User: The target is an RNA 2',3'-cyclic phosphodiesterase from Kiloniella: MRLFSAIALPEEARLRLLGLCHGLPGQRWVAPENFHITLRFFGDLDGAQARDLDDAFSRLHFNPFPVRLSGIGFFGKESGPRMLWAGVEKTPEITDLRRKVEYAAQSTGIKLEREKFTPHVTLCRFKNNPGPAFGAYLRENNLFSHPEFMVESFGLYSSKLTPSGACYFLEADYPEPFYSWTETLDI
The starting design is a 64-residue minibinder: LTRDEYPGEFEALRRRVERRLREHGASDPEAREIAEDFMDALDAEPGYSADSLMENVEEWLAEQ

Predicted structure:
Amino acid sequence: MRLFSAIALPEEARLRLLGLCHGLPGQRWVAPENFHITLRFFGDLDGAQARDLDDAFSRLHFNPFPVRLSGIGFFGKESGPRMLWAGVEKTPEITDLRRKVEYAAQSTGIKLEREKFTPHVTLCRFKNNPGPAFGAYLRENNLFSHPEFMVESFGLYSSKLTPSGACYFLEADYPEPFYSWTETLDI
Amino acid sequence: LTRDEYPGEFEALRRRVERRLREHGASDPEAREIAEDFMDALDAEPGYSADSLMENVEEWLAEQ
């Protein structure tokens, strides 16, 4: 089972990002329902490891914090990019959440390689070199931004490959919803 | 496994997927098309192994 932790996006942000998914002929764009901010990729884990992650993440707490989508970028060389993304402002809060997620996963015995954290939303994984259109695309869209939205939870997701592309399944959401204390009070 | 890093292994895996689809009952053109679609999905998601793809192929076939 391939597992990762991520922050889901509100519908309004997904629609804004969809507006970026044009102008590069012959490329396959990430479907809007698959837009997310990856916190950490864990790789291929068995059912016992997945249960241990769920248990560790169920104890994880963080205060809700704002996130802002800003700019675009890419991984790879401009002459041959591998991945196009929308930027996420790197704040102490999102960095702290990623650190908490990594620490919780490591407490279960999972070994994590050291990774640079560049928070982003993947828009396209290039199948082919996008060619001369890429420079113009970057210039036209580099001022992209979206208003802040609150992050109140993160999810544990599984991933499967299908003929239609990757499918992501929300396995659990954290922190788990709390029961209202008013429901437990005798009045 | 990606097409660019290991093109020979990538093609061998595509043929393996295609063969499995035919064994399940797909026609030659159907098996070829579906296998290419799986390989395109694999190439877009780096870090999947050949064995992980074949597990997903079997799971997908069980749902058809």
């Amino acid at each position: 089972m391939r597992l990762f932790s991520a922050i889901a996006l509100p519908e309004e942000a997904r629609l804004r990002l969809l507006g970026l998914c044009h102008g590069l002929p012959g490329q396959r764009w990430v479907a809007p329902e698959n837009f997310h901010i990856t916190l950490r990729f864990f790789g291929d884990l068995d059912g016992a490891q997945a249960r241990d992650l769920d248990d560790a993440f169920s104890r994880l707490h963080f205060n809700p914090f704002p996130v802002r989508l800003s700019g675009i970028g890419f991984f790879g060389k401009e002459s041959g990019p591998r991945m196009l993304w929308a930027g996420v402002e790197k704040t102490p809060e999102i960095t702290d959440l990623r650190r908490k997620v990594e620490y919780a996963a490591q407490s279960t015995g999972i070994k994590l390689e050291r990774e640079k954290f560049t928070p982003h939303v993947t828009l396209c994984r290039f199948k082919n070199n996008p060619g001369p259109a890429f420079g113009a695309y970057l210039r036209e869209n580099n001022l992209f931004s979206h208003p802040e939205f609150m992050v109140e939870s993160f999810g544990l997701y599984s991933s499967k490959l299908t003929p239609s592309g990757a499918c992501y399944f929300l396995e659990a959401d954290y922190p788990e919803p709390f029961y209202s204390w008013t429901e437990t009070l005798d009045i | 496994l990606t097409r660019d890093e290991y093109p020979g292994e990538f093609e061998a895996l595509r043929r393996r997927v295609e063969r499995r689809l035919r064994e399940h009952g797909a026609s030659d053109p159907e098996a070829r098309e579906i296998a290419e679609d799986f390989m395109d999905a694999l190439d877009a998601e780096p870090g999947y192994s050949a064995d992980s793809l074949m597990e997903n192929v079997e799971e997908w076939l069980a749902e058809q």
How does it sit?

Model: All structures and binding outcomes here are predictions, with no measurements behind them. Binder helices 2 and 3 gather around target residues 159 to 168, a loop and its flanking strands. Binder F38, L42 and L53 pack on target L161, while I34, D37, F38 and W60 meet target P163. Between the helices, binder E45 and Y48 supply hydrogen bonds. Salt bridges join binder D40, E45 and E59 to target K127, R125 and K160, respectively. This is our first working design, the reference until something beats it.

User: Say we engineer F38->Y + N56->M into the binder. Gain, loss or no real change?

Model: A large predicted loss. In helix 2, Y38 keeps phenylalanine's contacts with target L161, T162 and P163, but brings a hydroxyl to a mostly nonpolar patch. In helix 3, M56 cannot make asparagine's hydrogen bond to the target L161 backbone. Either could be responsible.

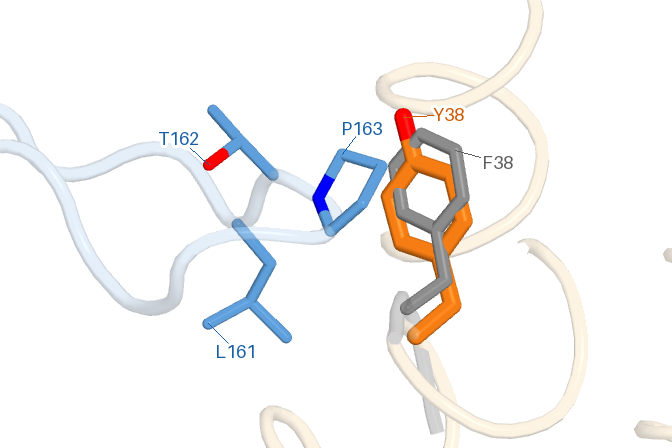
F38->Y beside target L161, T162 and P163, with the old side chain gray, the new one orange and target residues blue. In every panel, a dashed line is a polar contact in that particular model; the description keeps to bonds found in a majority of the models.

User: True or false: Y48->W + W60->Y would boost affinity.

Model: False; predicted affinity goes down. Y60 in helix 3 still meets target P163. W48 packs against target R2, S159, K160 and L161, but loses tyrosine's hydrogen bonds to S159 and K160. Extra ring surface may not repay that loss.

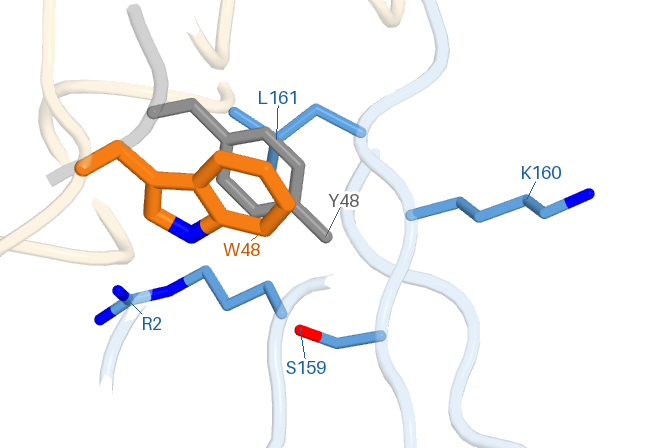
Y48->W with target R2, S159, K160 and L161.

User: If we swap in E45->I + Y48->N, does the binder hold on differently?

Model: Yes, it is predicted to lose much of its hold, and no reliable pose emerges. Isoleucine cannot reproduce E45's salt bridge to target R125 or hydrogen bond to target Y168, and asparagine lacks Y48's reach. The binder loop probably loses both anchors.

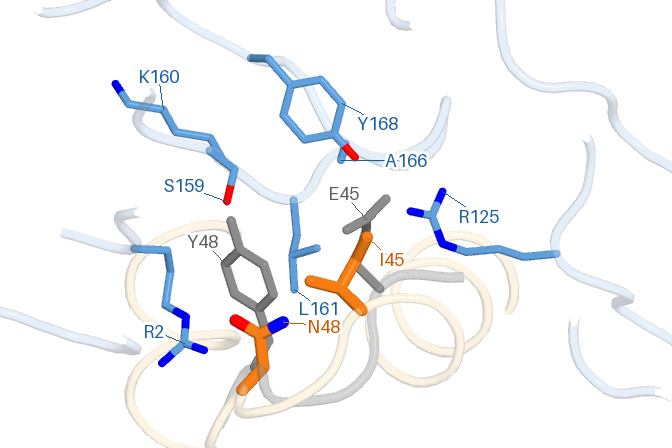
E45->I + Y48->N with target R2, R125, S159, L161 and Y168.

User: Is binding preserved with F38->V + E45->D?

Model: No, predicted binding falls sharply, leaving the placement uncertain. Both side chains shrink: valine may underfill the space against target L161 and P163, and aspartate, though still negative, may fall short of target R125.

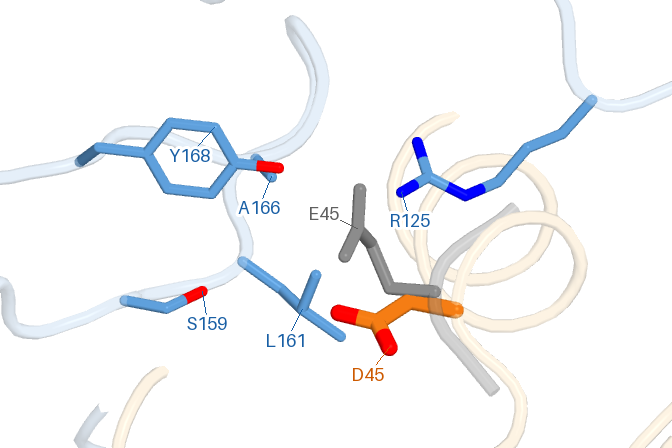
E45->D laid onto the earlier pose, near target R125, L161 and Y168.

User: Gain, loss or no change from D40->N + A41->L?

Model: A large computed loss, without a dependable pose. Both sit in helix 2. Asparagine removes the charge that pairs with target K127, and leucine may crowd the spot where alanine rests on target G165.

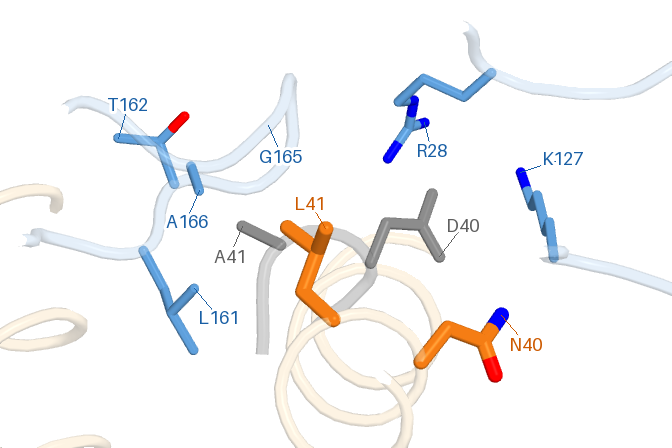
D40->N + A41->L near target R28, K127, L161 and G165.

User: Categorise D37->F + N56->S: affinity-enhancing, affinity-reducing or affinity-neutral.

Model: Affinity-reducing, by prediction. F37 in helix 2 packs on target P163 as aspartate does, finding no new partner. S56 keeps the hydrogen bond to the target L161 backbone but packs on L161 instead of K160. These modest shifts do not clearly explain the decline.

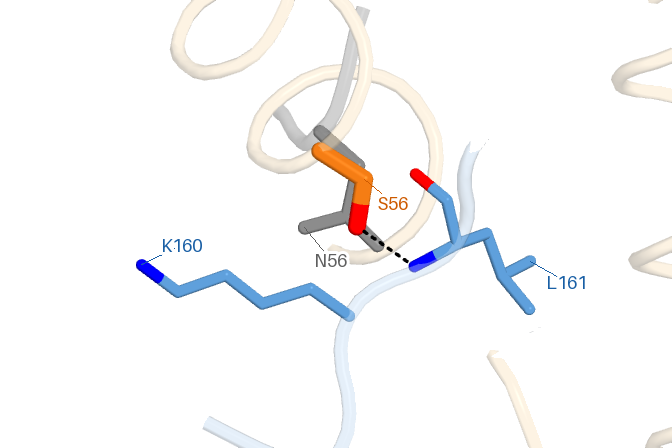
N56->S beside target K160 and L161.

User: Say we introduce D40->W + A41->E. Which way does binding move?

Model: Toward a predicted loss. W40 lies against target R125 and K127 but gives up the K127 salt bridge. E41 forms one with target R28 and packs on target L161 and G165, while binder Y48 stops packing on target S159. The new contacts apparently fail to compensate.

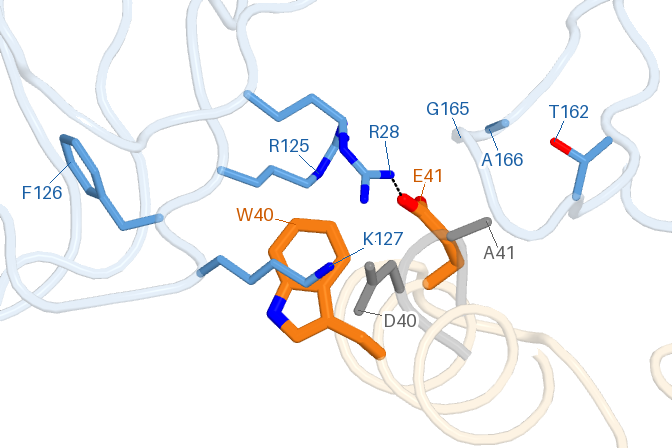
D40->W + A41->E with target R28, R125, K127 and G165.

User: True or false: D43->N + A44->G would raise affinity.

Model: True, predicted affinity goes up, and this becomes the working design. In the loop after helix 2, D43 has no lasting target contact, whereas N43 hydrogen-bonds to the target F126 backbone. G44 gives up packing on target R125 but keeps its backbone hydrogen bond there. Binder P46 now meets target F41, and binder R3 bonds to the target K127 backbone, though binder E45 and S52 lose touch with target L161 and D44, respectively. An amide can donate hydrogen bonds and glycine may let the loop settle, but their shares cannot be separated.

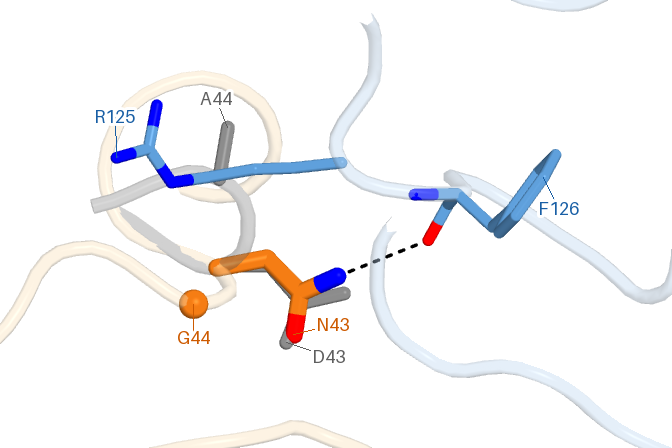
D43->N + A44->G near target R125 and F126, with the old binder laid onto the new pose.

User: Does swapping in A41->M + Y48->F change the binder's hold?

Model: Yes, the modelled hold is far weaker, with no trustworthy pose. Phenylalanine lacks the hydroxyl for hydrogen bonding around target S159, and methionine may be too bulky beside target G165.

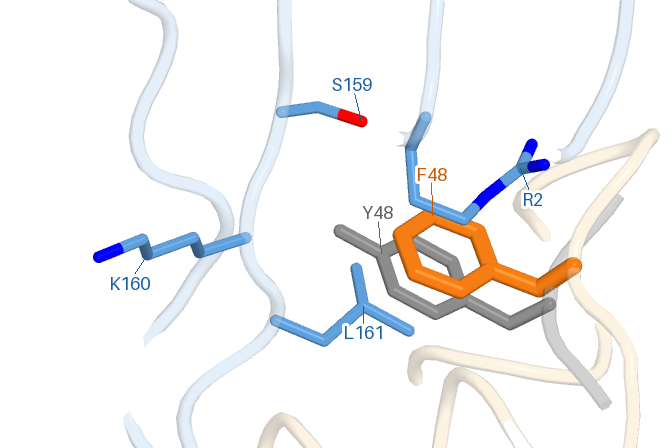
Y48->F with target R2, S159, K160 and L161.

User: Does F38->W + P46->W preserve binding?

Model: No, predicted binding is reduced. W38 keeps the contacts with target L161, T162 and P163. W46 still meets target F41 and adds a backbone hydrogen bond to target R2. However, binder Y48 loses its bonds to the target S159 and K160 backbone, suggesting that added bulk or the missing proline shifts the loop.

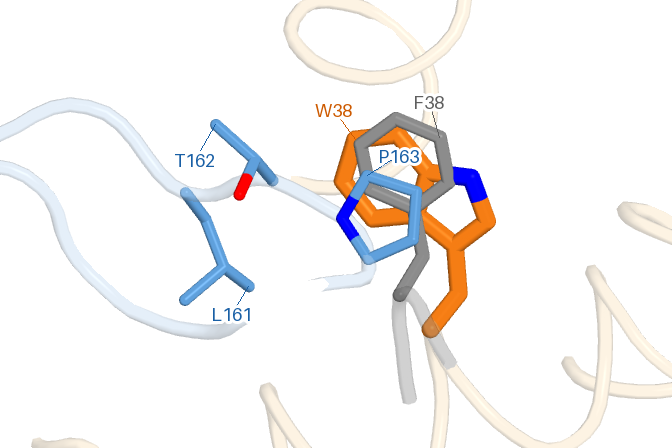
F38->W against target L161, T162 and P163.

User: Gain, loss or no change from F10->W + Y48->H?

Model: A predicted gain, and both mutations join the working design. Position 10, in helix 1, makes no steady target contact before or after. H48 drops tyrosine's bonds to the target backbone but keeps a hydrogen bond to target S159, packing on it and on R2, K160 and L161. Binder E45 and N56 gain packing on target L161, and E45 also on target Y168. A smaller polar ring may let its neighbours close in, though W10 could help indirectly.

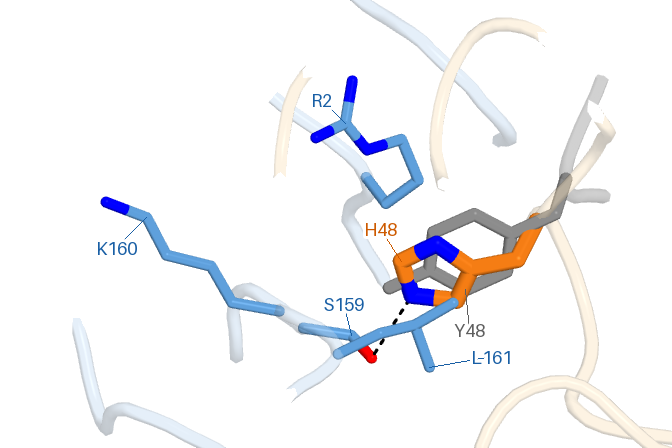
Y48->H with target R2, S159, K160 and L161.

User: How would you categorise D40->S + L53->N?

Model: Strongly affinity-reducing in the prediction, with no settled pose. In the working design, D40 packs on target R28 and K127 and pairs with the latter's charge, which serine cannot do. Asparagine replaces a helix 3 leucine that covers target L161, probably a poor trade on a greasy surface.

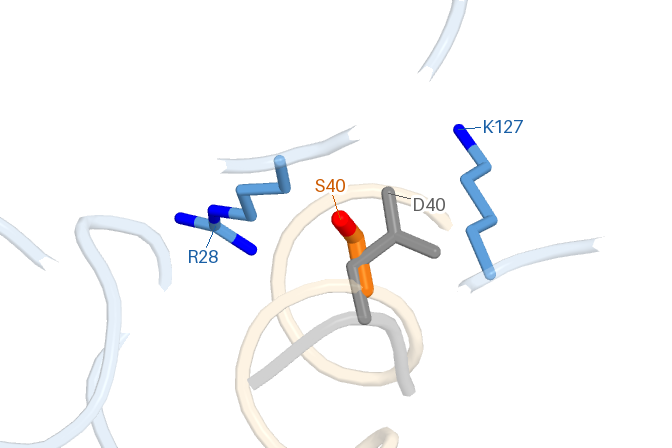
D40->S laid onto the earlier pose, near target R28 and K127.

User: Say we make L1->M + Y6->N. Gain, loss or neither?

Model: A predicted gain, so the working design takes both. These positions lie in the binder's N-terminal loop, and neither has a steady target contact before or after. The contacts do not explain this result.

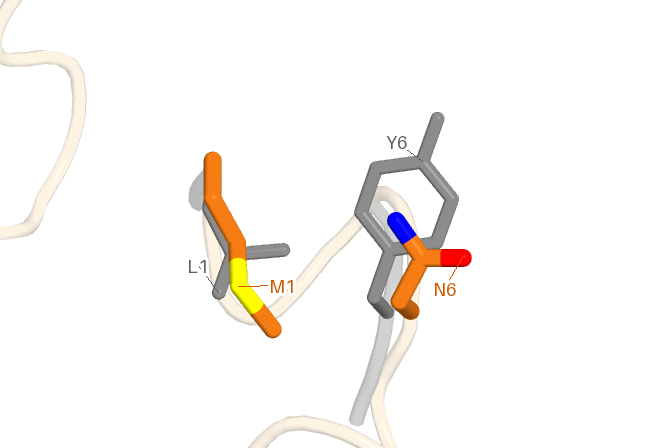
L1->M + Y6->N, with no target residue close enough to draw.

User: True or false: D40->A + G47->D would strengthen binding.

Model: False; predicted affinity drops steeply, and the pose is unresolved. Alanine cannot pair with target K127. G47 only grazes target R2, and although aspartate might suit that arginine, the binder loop may need glycine's flexibility.

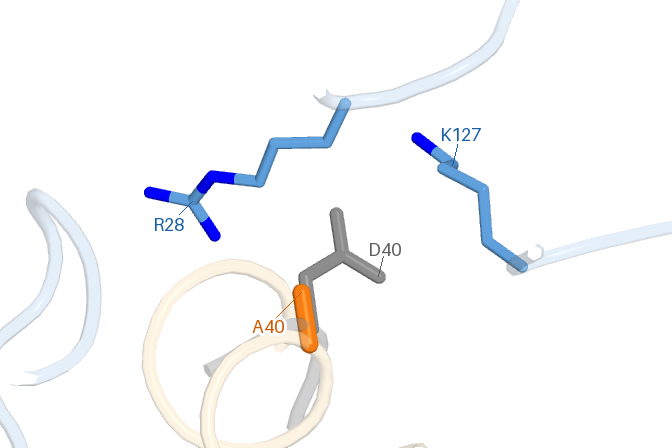
D40->A laid onto the earlier pose, near target R28 and K127.

User: With F38->L + E59->R swapped in, does it hold on differently?

Model: Yes, far less well by prediction, and no convincing pose is found. Leucine lacks the flat ring that covers target L161 through P163. In helix 3, arginine would replace E59's attraction to target K160 with repulsion.

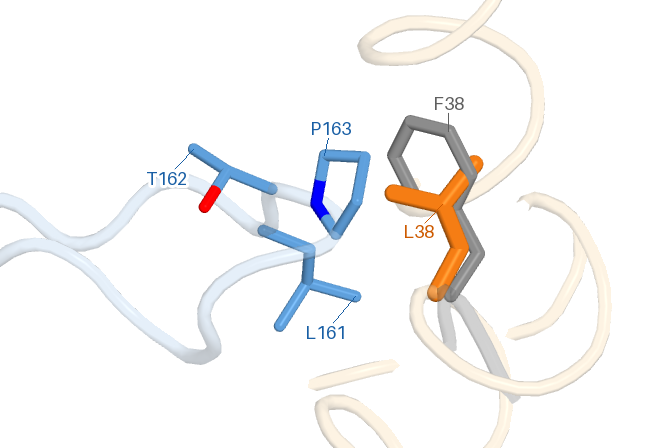
F38->L laid onto the earlier pose, beside target L161, T162 and P163.

User: Is binding preserved with D37->N + H48->R?

Model: No, predicted binding is greatly reduced. N37 stays on target P163 but loses the backbone hydrogen bond that D37 makes to target R28 in the working design. R48 still bonds to target S159, yet puts positive charge beside target R2. Binder E45 abandons its salt bridge with target R125 for one with R2. Repulsion and this rearrangement plausibly contribute.

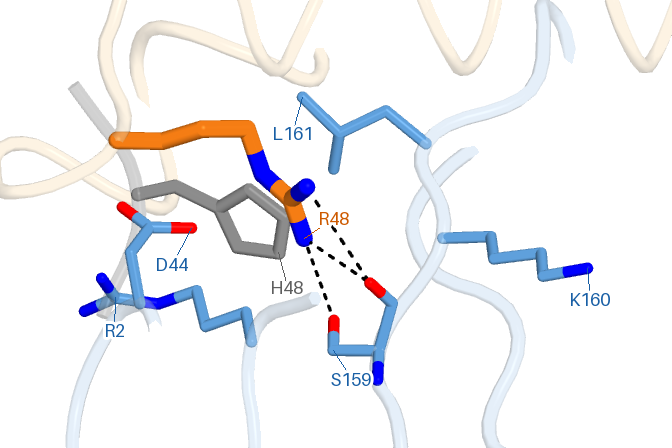
H48->R with target R2, D44, S159, K160 and L161.

User: Gain, loss or no change from D40->E + P46->D?

Model: A computed loss. E40 still packs on target R28 and K127, but the salt bridge disappears, suggesting that length matters as well as charge. D46 scarcely reaches target F41, whose ring probably suits proline better.

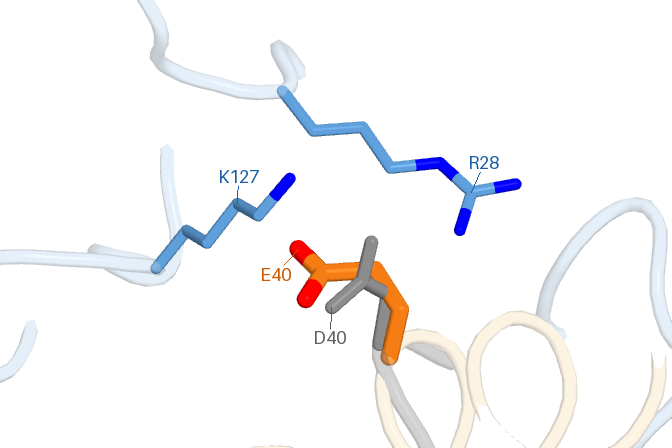
D40->E beside target R28 and K127.

User: Which design is best overall, and what does this target want?

Model: The best carries L1->M + Y6->N + F10->W + D43->N + A44->G + Y48->H. It has a confidently modelled interface and is predicted to bind far better than the start: MTRDENPGEWEALRRRVERRLREHGASDPEAREIAEDFMDALNGEPGHSADSLMENVEEWLAEQ

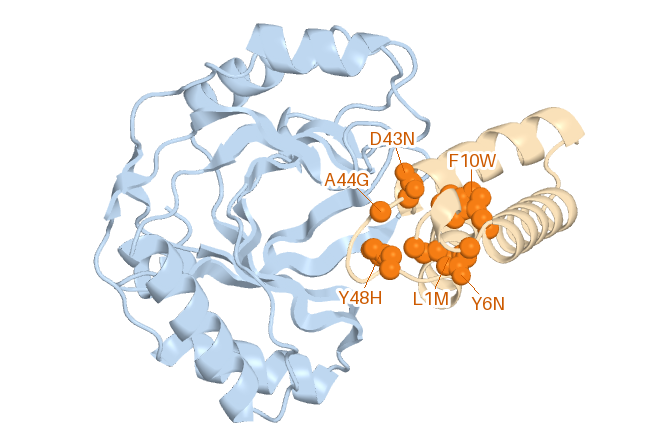
The final complex, target pale blue and binder pale orange, with side chains that differ from the start as orange spheres.

The predictions favor a snug, mostly nonpolar cover over target L161 and P163, from binder I34, F38, A41, L42, L53 and W60. Designs with smaller, larger or more polar replacements for F38 all fare worse, as do those enlarging A41.

Around that cover, they favor acids facing the target's positive charges: binder D40 with target K127, E45 with R125, E55 with R2 and E59 with K160. Binder N43, G44 and N56 hydrogen-bond to the target backbone, P46 rests on target F41, and a compact polar ring, histidine, suits position 48 beside target S159.

They disfavor removing or resizing the acids at binder positions 40 and 45, and placing positive charge near target R2 or K160. Since every mutation comes paired with another, these preferences for individual positions remain inferences.